Researcher: The binder covers a surface of helices and adjoining loops on GsiA, a glutathione import ATP-binding protein.

The target sequence is: MISVQDLERRYTRRDVHALRGVSFDVSAGERFGIVGESGSGKSTLVRLLAALDRPTAGTVSFQRKRIDSLPERKLRFLRSEMQIVFQDPMSSLDPRMRVRDIVSEPLGRRSPERVAELLAAVGLPEDAAMRYPHQFSGGQRQRISIARALAPNPSVLIADEPVSALDVSVRAQILDLLARLVEEFSLTLIFVSHDLGVVRHVCDRVAVMRRGEIVEIGAVDQVYAAPAHEYTRELLAAAPNLRTELARLKGEADA

The starting minibinder, 87 residues long, is: SEIEELIRQVEELLRRHGDDPEARRVFERNLELLRRYRRRGRRSPALRRFLKILRRAVALPVRKRRLRAMARWLRWYEKALEREEAQ

In silico complex, binder last:
Amino acid sequence: MISVQDLERRYTRRDVHALRGVSFDVSAGERFGIVGESGSGKSTLVRLLAALDRPTAGTVSFQRKRIDSLPERKLRFLRSEMQIVFQDPMSSLDPRMRVRDIVSEPLGRRSPERVAELLAAVGLPEDAAMRYPHQFSGGQRQRISIARALAPNPSVLIADEPVSALDVSVRAQILDLLARLVEEFSLTLIFVSHDLGVVRHVCDRVAVMRRGEIVEIGAVDQVYAAPAHEYTRELLAAAPNLRTELARLKGEADA
Amino acid sequence: SEIEELIRQVEELLRRHGDDPEARRVFERNLELLRRYRRRGRRSPALRRFLKILRRAVALPVRKRRLRAMARWLRWYEKALEREEAQ
């Protein structure tokens, strides 16, 4: 589905070497995690994967077609096939627009039928279509953002820190939603986070990034159980256990 | 055509996985829906989305979670076709 070979990105004006030769593949239907702290190169990698920026060296291919050097007019196919869910739904949802218009925006036309389908898919009532973003919780706004990303019926979804701005109790709901949508729409998921515990919840494989390099890559359960790199062990030690946090919150509610 | 190719692919999956009652049911429902759309001869936005999702699904390993997701998705498209036929 996606192939990345020796990908480099250097911003000479700022003297930043954001990616220092990263390589990996993502299979069709795979849930692939990318984890690292701020400054690791995750955001630069997302932009290059989506052909929103061009690499300094190396290649990105989508379905065996190179996309890293194509002009925008030849990237139209990619704009419908690959969609991004961004970190902060308040920043990405125009507060002046009704939900129906937000969700249908990537279609470039009105489609009440498609909006109803998408709202149902993300677990929102049909009457949500007529409301504005401020009338919803943070978790509901993230569901709206996901619905918008699904509107053009993509094959690849990139979720860029999709739960980092949400309360712990809401995070599991959004992660479960993403897992269900991957199965329902047969999607390939690229999940970007600074939290390895969150990645474990939703991904099959993970690449651990630090300072523009992949320091470890493998099956999520293997990396979690037996991390090979010291940085990976540090990330695990800092990450709260999502399942343990959810059990603690449930126990408090029962009490 | 696209519909004919997908019918052949789903028939192959049915042959390969027909011993599993859940898989057999899901693939039979996909075939019935494809054949109903073929008989209709008219393409709709719902049909285009169904065909795209099904094409991705047939390229992936058969798993119980995916079969259940497909069954849920099939109900939506079955209802969409019924609505179109009533018009």

Modeller: Every structure and binding outcome here is a computed estimate, presumably reasonable but never measured. The binder meets the target mainly through helices 3 and 4.

Researcher: What happens to the binder in the first trial, R49N+R56G+R72Q?

Modeller: It becomes a poorer predicted binder. Originally, R49 and R72 form salt bridges with target E117 and E184, while R56 hydrogen-bonds to target N153 and the backbone of P154, F185 and S186. Shorter, neutral residues probably cannot replace these links, though the variant has no reliable placement. The starting design remains the current lead.

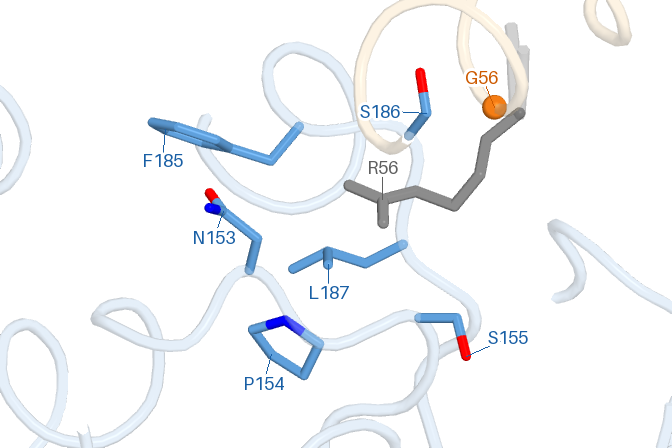
R56G is shown near target N153, P154, F185 and S186, with the old side chain gray, the new residue orange and the target blue. Here and below, any dashes link polar atoms that lie close in one sampled model; a bond that most other predictions lack is treated as absent in the text.

Researcher: What about A80Q+L81F, on helix 4?

Modeller: This is a better predicted binder and becomes the current lead. Neither original residue touches the target consistently. Q80 now grazes target E113, while F81 finds no lasting partner, so the contacts explain little of the gain.

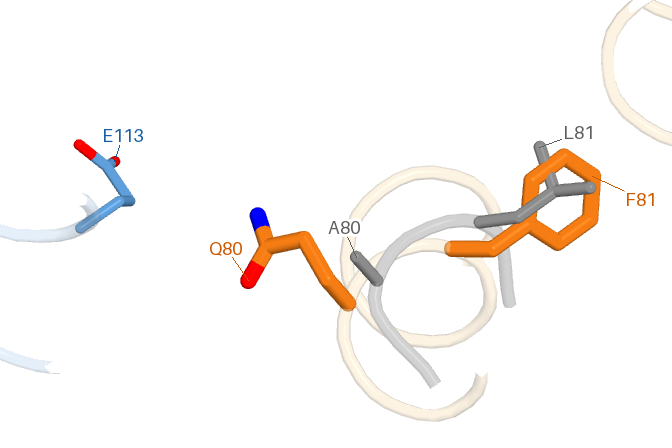
A80Q+L81F is shown with target E113.

Researcher: How does K52T+R65Y fare?

Modeller: It is expected to be a much weaker binder. In the current lead, K52 on helix 3 pairs with target E81 and hydrogen-bonds to the N153 backbone, while R65 on helix 4 rests against target E183. The variant's placement is uncertain, but losing positive charge may outweigh any relief of repulsion from target R31.

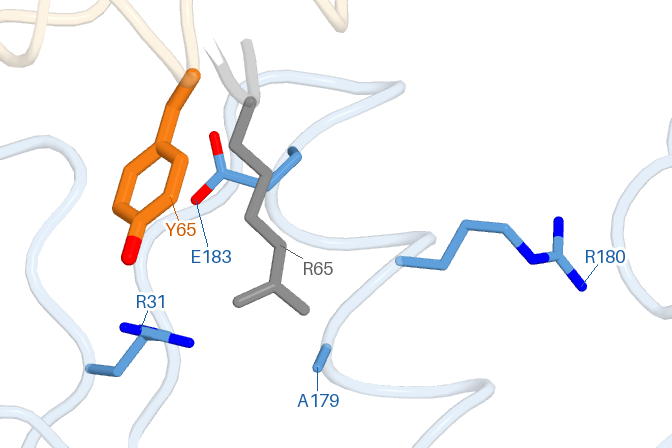
R65Y is overlaid on the earlier pose near target R31 and E183.

Researcher: And R65K+A69T?

Modeller: That gives a far poorer predicted binder, with no dependable pose. Lysine preserves the charge beside target E183, but threonine adds a branched side chain where A69 nestles against target E183 and E184. Crowding is plausible, though either edit could be responsible.

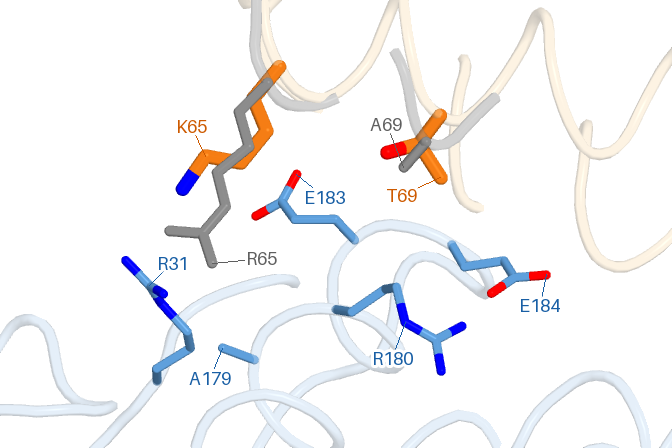
R65K+A69T appears beside target R31, E183 and E184.

Researcher: What comes of Q9E+R40L+W73R?

Modeller: The result is a far better predicted binder, and all three edits carry forward. On helix 4, W73 lies against target E184 and hydrogen-bonds to its backbone. R73 instead forms a salt bridge with target E117 while lying along E184 and F185, and binder W76 gains contact with target A116. Arginine's long stem and charged tip seem suited to this acidic, partly hydrophobic patch. Positions 9 and 40, on helices 1 and 2, stay off the interface but could contribute indirectly.

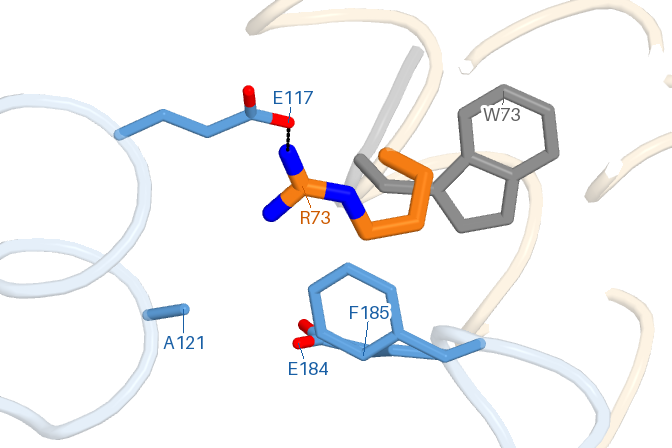
W73R is shown among target E117, E184 and F185.

Researcher: What does R72F+W76F do on helix 4?

Modeller: It makes a poorer predicted binder than the current lead. F72 still touches target E184 but loses the salt bridge and the contact with R180. W76 spans target A116, E117 and A120, whereas the smaller F76 reaches only E117. Both charge and coverage may matter.

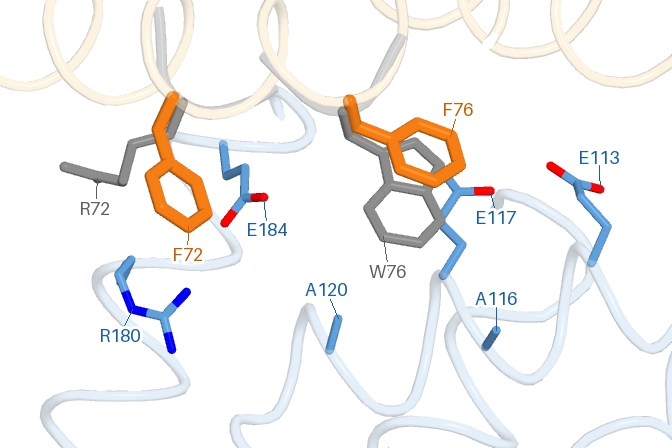
R72F+W76F appears with target A116, E117, A120, R180 and E184.

Researcher: And R49E+R72N+R73E?

Modeller: A much weaker binder is expected. These arginines pair with target E113, E117 and E184. The variant cannot be placed reliably, plausibly because two charges are reversed and another removed opposite an acidic surface.

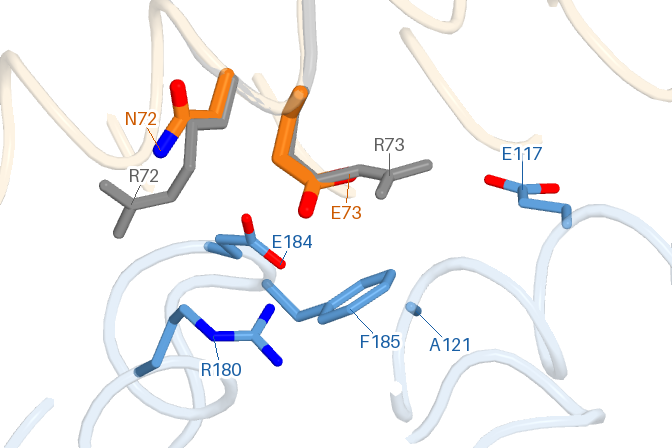
R72N+R73E is overlaid on the earlier pose near target E117, E184 and F185.

Researcher: How does K52Y+Q80S compare?

Modeller: It is a poorer predicted binder. Y52 touches and hydrogen-bonds to target E81, but lacks lysine's salt bridge and its bond to the N153 backbone. S80 hydrogen-bonds to target E113, where Q80 simply rests against it. The new bonds apparently do not repay the losses.

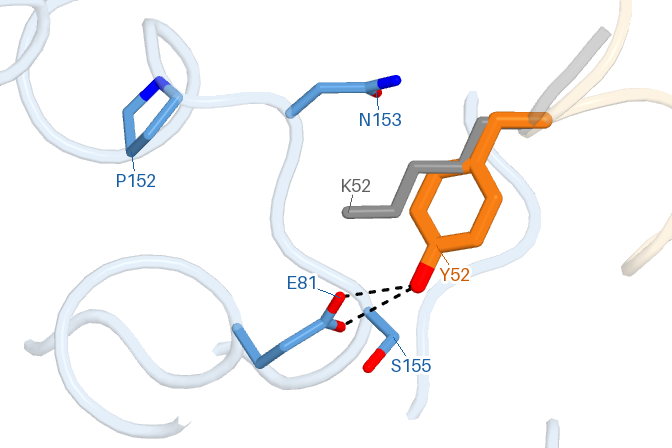
K52Y is shown beside target E81 and N153.

Researcher: What about K52R+R66T?

Modeller: This pair yields a far poorer predicted binder. R52 keeps lysine's links to target E81 and N153, while T66 on helix 4 loses the salt bridge to target E183. That points toward position 66, although the trial does not isolate it.

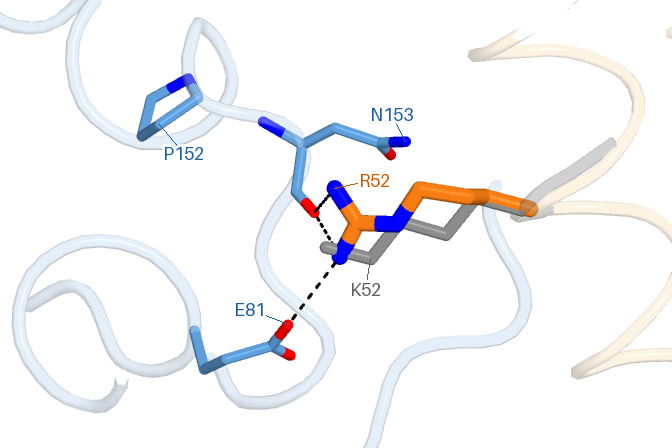
K52R appears with target E81, P152 and N153.

Researcher: What follows from A46V+R66L+A69T?

Modeller: The design is expected to be a much weaker binder, and its pose is unresolved. A46 on helix 3 only brushes target E113. Losing the R66 bridge to target E183 and enlarging A69 seem likelier causes, since both recur from earlier setbacks.

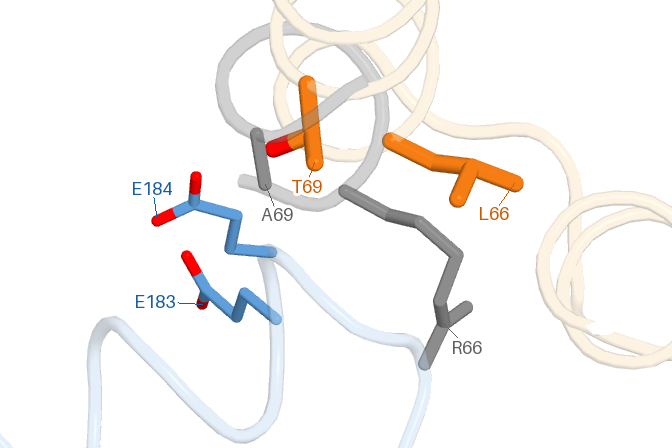
R66L+A69T is shown against target E183 and E184.

Researcher: And K52L+R72Y?

Modeller: It is a far poorer predicted binder. The salt bridges to target E81 and E184 disappear, leaving L52 skimming target N153 and Y72 leaning on E184. Binder R49 gains contact with N153, but R56 loses its bond to the target S186 backbone. Packing seems an inadequate substitute for charge pairing here.

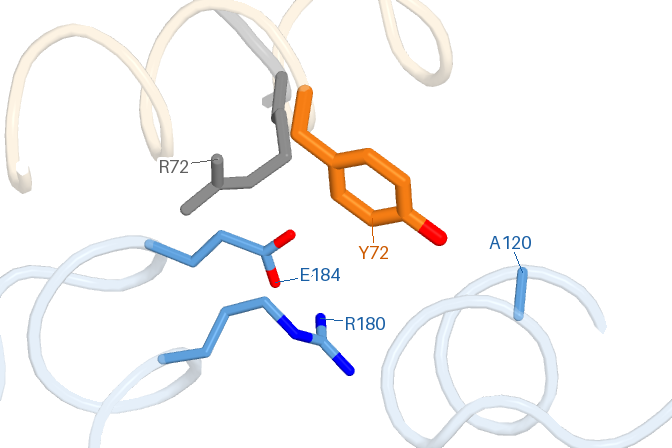
R72Y appears near target A120, R180 and E184.

Researcher: Where does R73W+W76L leave the design?

Modeller: It is expected to be a far weaker binder, with no trustworthy placement. Tryptophan cannot reproduce the R73 salt bridge to target E117, and leucine offers less surface to cover target A116, E117 and A120. Either loss could contribute.

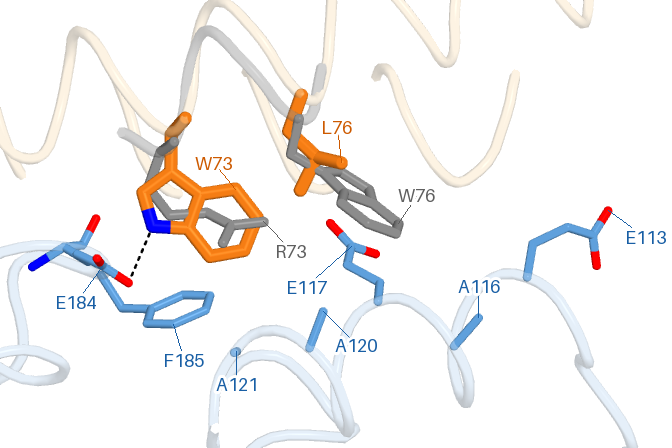
R73W+W76L is shown with target A116, E117, A120, E184 and F185.

Researcher: What about I53Y+R66N+W76K?

Modeller: That too is a much poorer predicted binder. In the current lead, I53 on helix 3 sits against target F185, R66 pairs with target E183, and W76 covers the helix around target E117. The new contacts are uncertain, but the edits may disturb both hydrophobic fit and charge pairing.

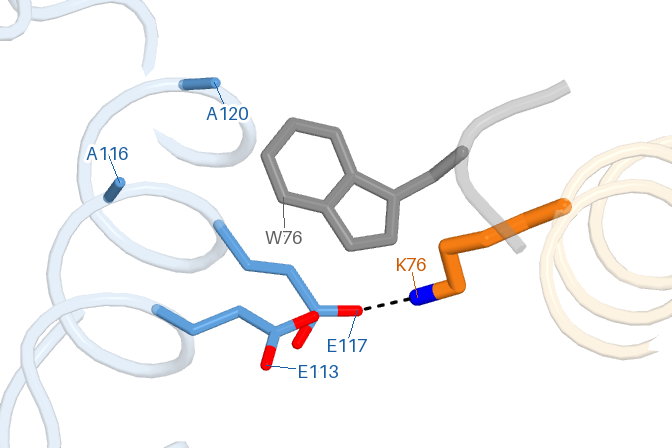
W76K appears beside target E113, A116, E117 and A120.

Researcher: How does R49K+R63H+Q80R turn out?

Modeller: A far weaker binder is expected. R49 bridges to target E113 and E117. K49 loses both links, stays against target R114 and approaches the similarly charged R109. In the binder's loop, H63 newly grazes target E183 and L60 gains contact with target S186, while R80 touches E113 as glutamine does. Positive charge alone may be insufficient at position 49, though the other edits cloud that inference.

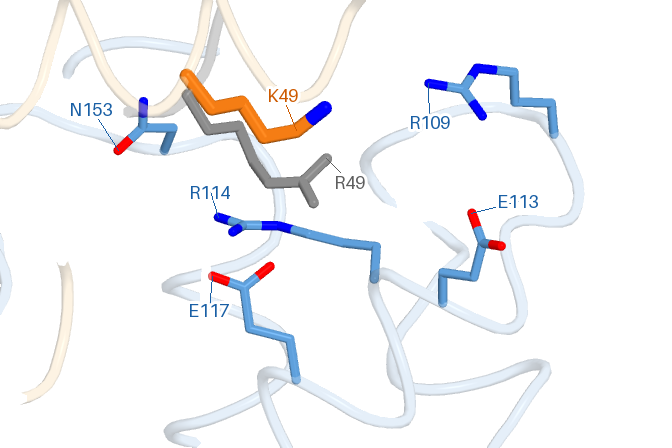
R49K is shown among target R109, E113, R114 and E117.

Researcher: And A57Y+A71G?

Modeller: This is expected to be a stronger binder and becomes the current lead. Position 57 on helix 3 only brushes target S186 before and after, and position 71 on helix 4 has no lasting contact. Elsewhere, R49 gains a backbone hydrogen bond with target N153, and R56 settles against S186. A subtle repositioning is possible, but the edited residues' own contacts do not explain the gain.

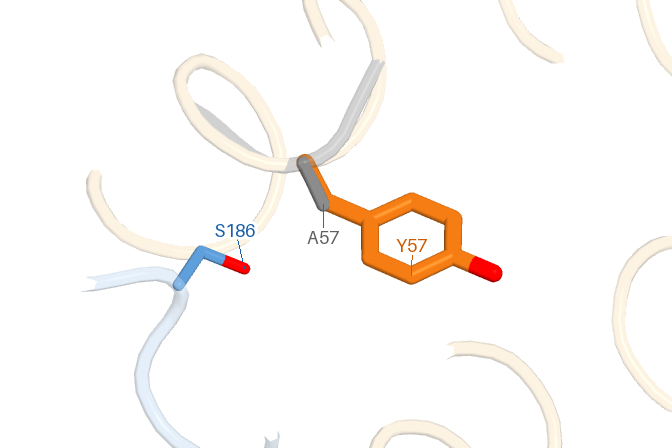
A57Y appears next to target S186.

Researcher: What does R49K+R56Q+R73H give?

Modeller: It gives a much poorer predicted binder that lacks a convincing pose. R49 pairs with target E113 and E117, R56 bonds to the target backbone, and R73 now bridges target E117 and E184. The replacements probably lack the reach and hydrogen-bonding geometry of arginine.

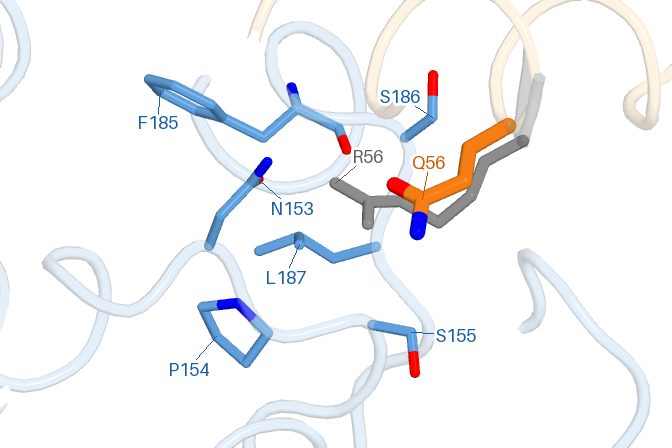
R56Q is overlaid on the earlier pose near target N153, P154, F185 and S186.

Researcher: And N30Q+R73W?

Modeller: This variant is expected to be a much weaker binder. Position 30 on helix 2 stays off the interface. W73 keeps contact with target F185 but loses the bridges to E117 and E184, and binder R49, R56 and W76 also shed contacts. This fits the other trials at position 73, although none changes it alone.

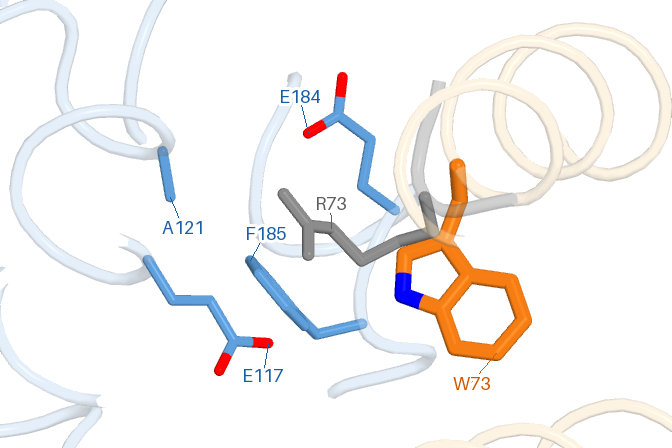
R73W is shown with target E117, E184 and F185.

Researcher: Which design comes out best overall?

Modeller: The one carrying Q9E+R40L+A57Y+A71G+W73R+A80Q+L81F. It is a far better predicted binder than the start, with a confidently modelled interface.

Its sequence is: SEIEELIREVEELLRRHGDDPEARRVFERNLELLRRYRRLGRRSPALRRFLKILRRYVALPVRKRRLRAMGRRLRWYEKQFEREEAQ

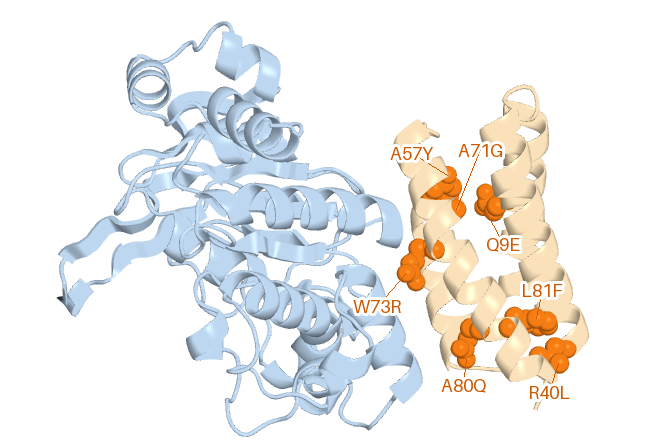
The final complex shows the target in pale blue and the binder in pale orange, with side chains changed from the start as orange spheres.

Researcher: What does this target want from a binder?

Modeller: The predictions favor long, positive side chains facing its glutamates. Binder R49 meets target E113 and E117, K52 meets E81, R65 and R66 meet E183, R72 meets E184, and R73 spans E117 and E184. Binder R56 supplies hydrogen bonds to target N153 and the nearby backbone.

Among these, the favored design has hydrophobic I53 against target F185, small A69 against E183 and E184, and broad W76 over A116 and E117, with Y77 hydrogen-bonding to E117 and Q80 touching E113. Because edits always come in groups, individual roles remain inferences. Still, the predictions argue against neutralizing or reversing the paired charges, assuming lysine can replace arginine, enlarging position 69 or shrinking position 76.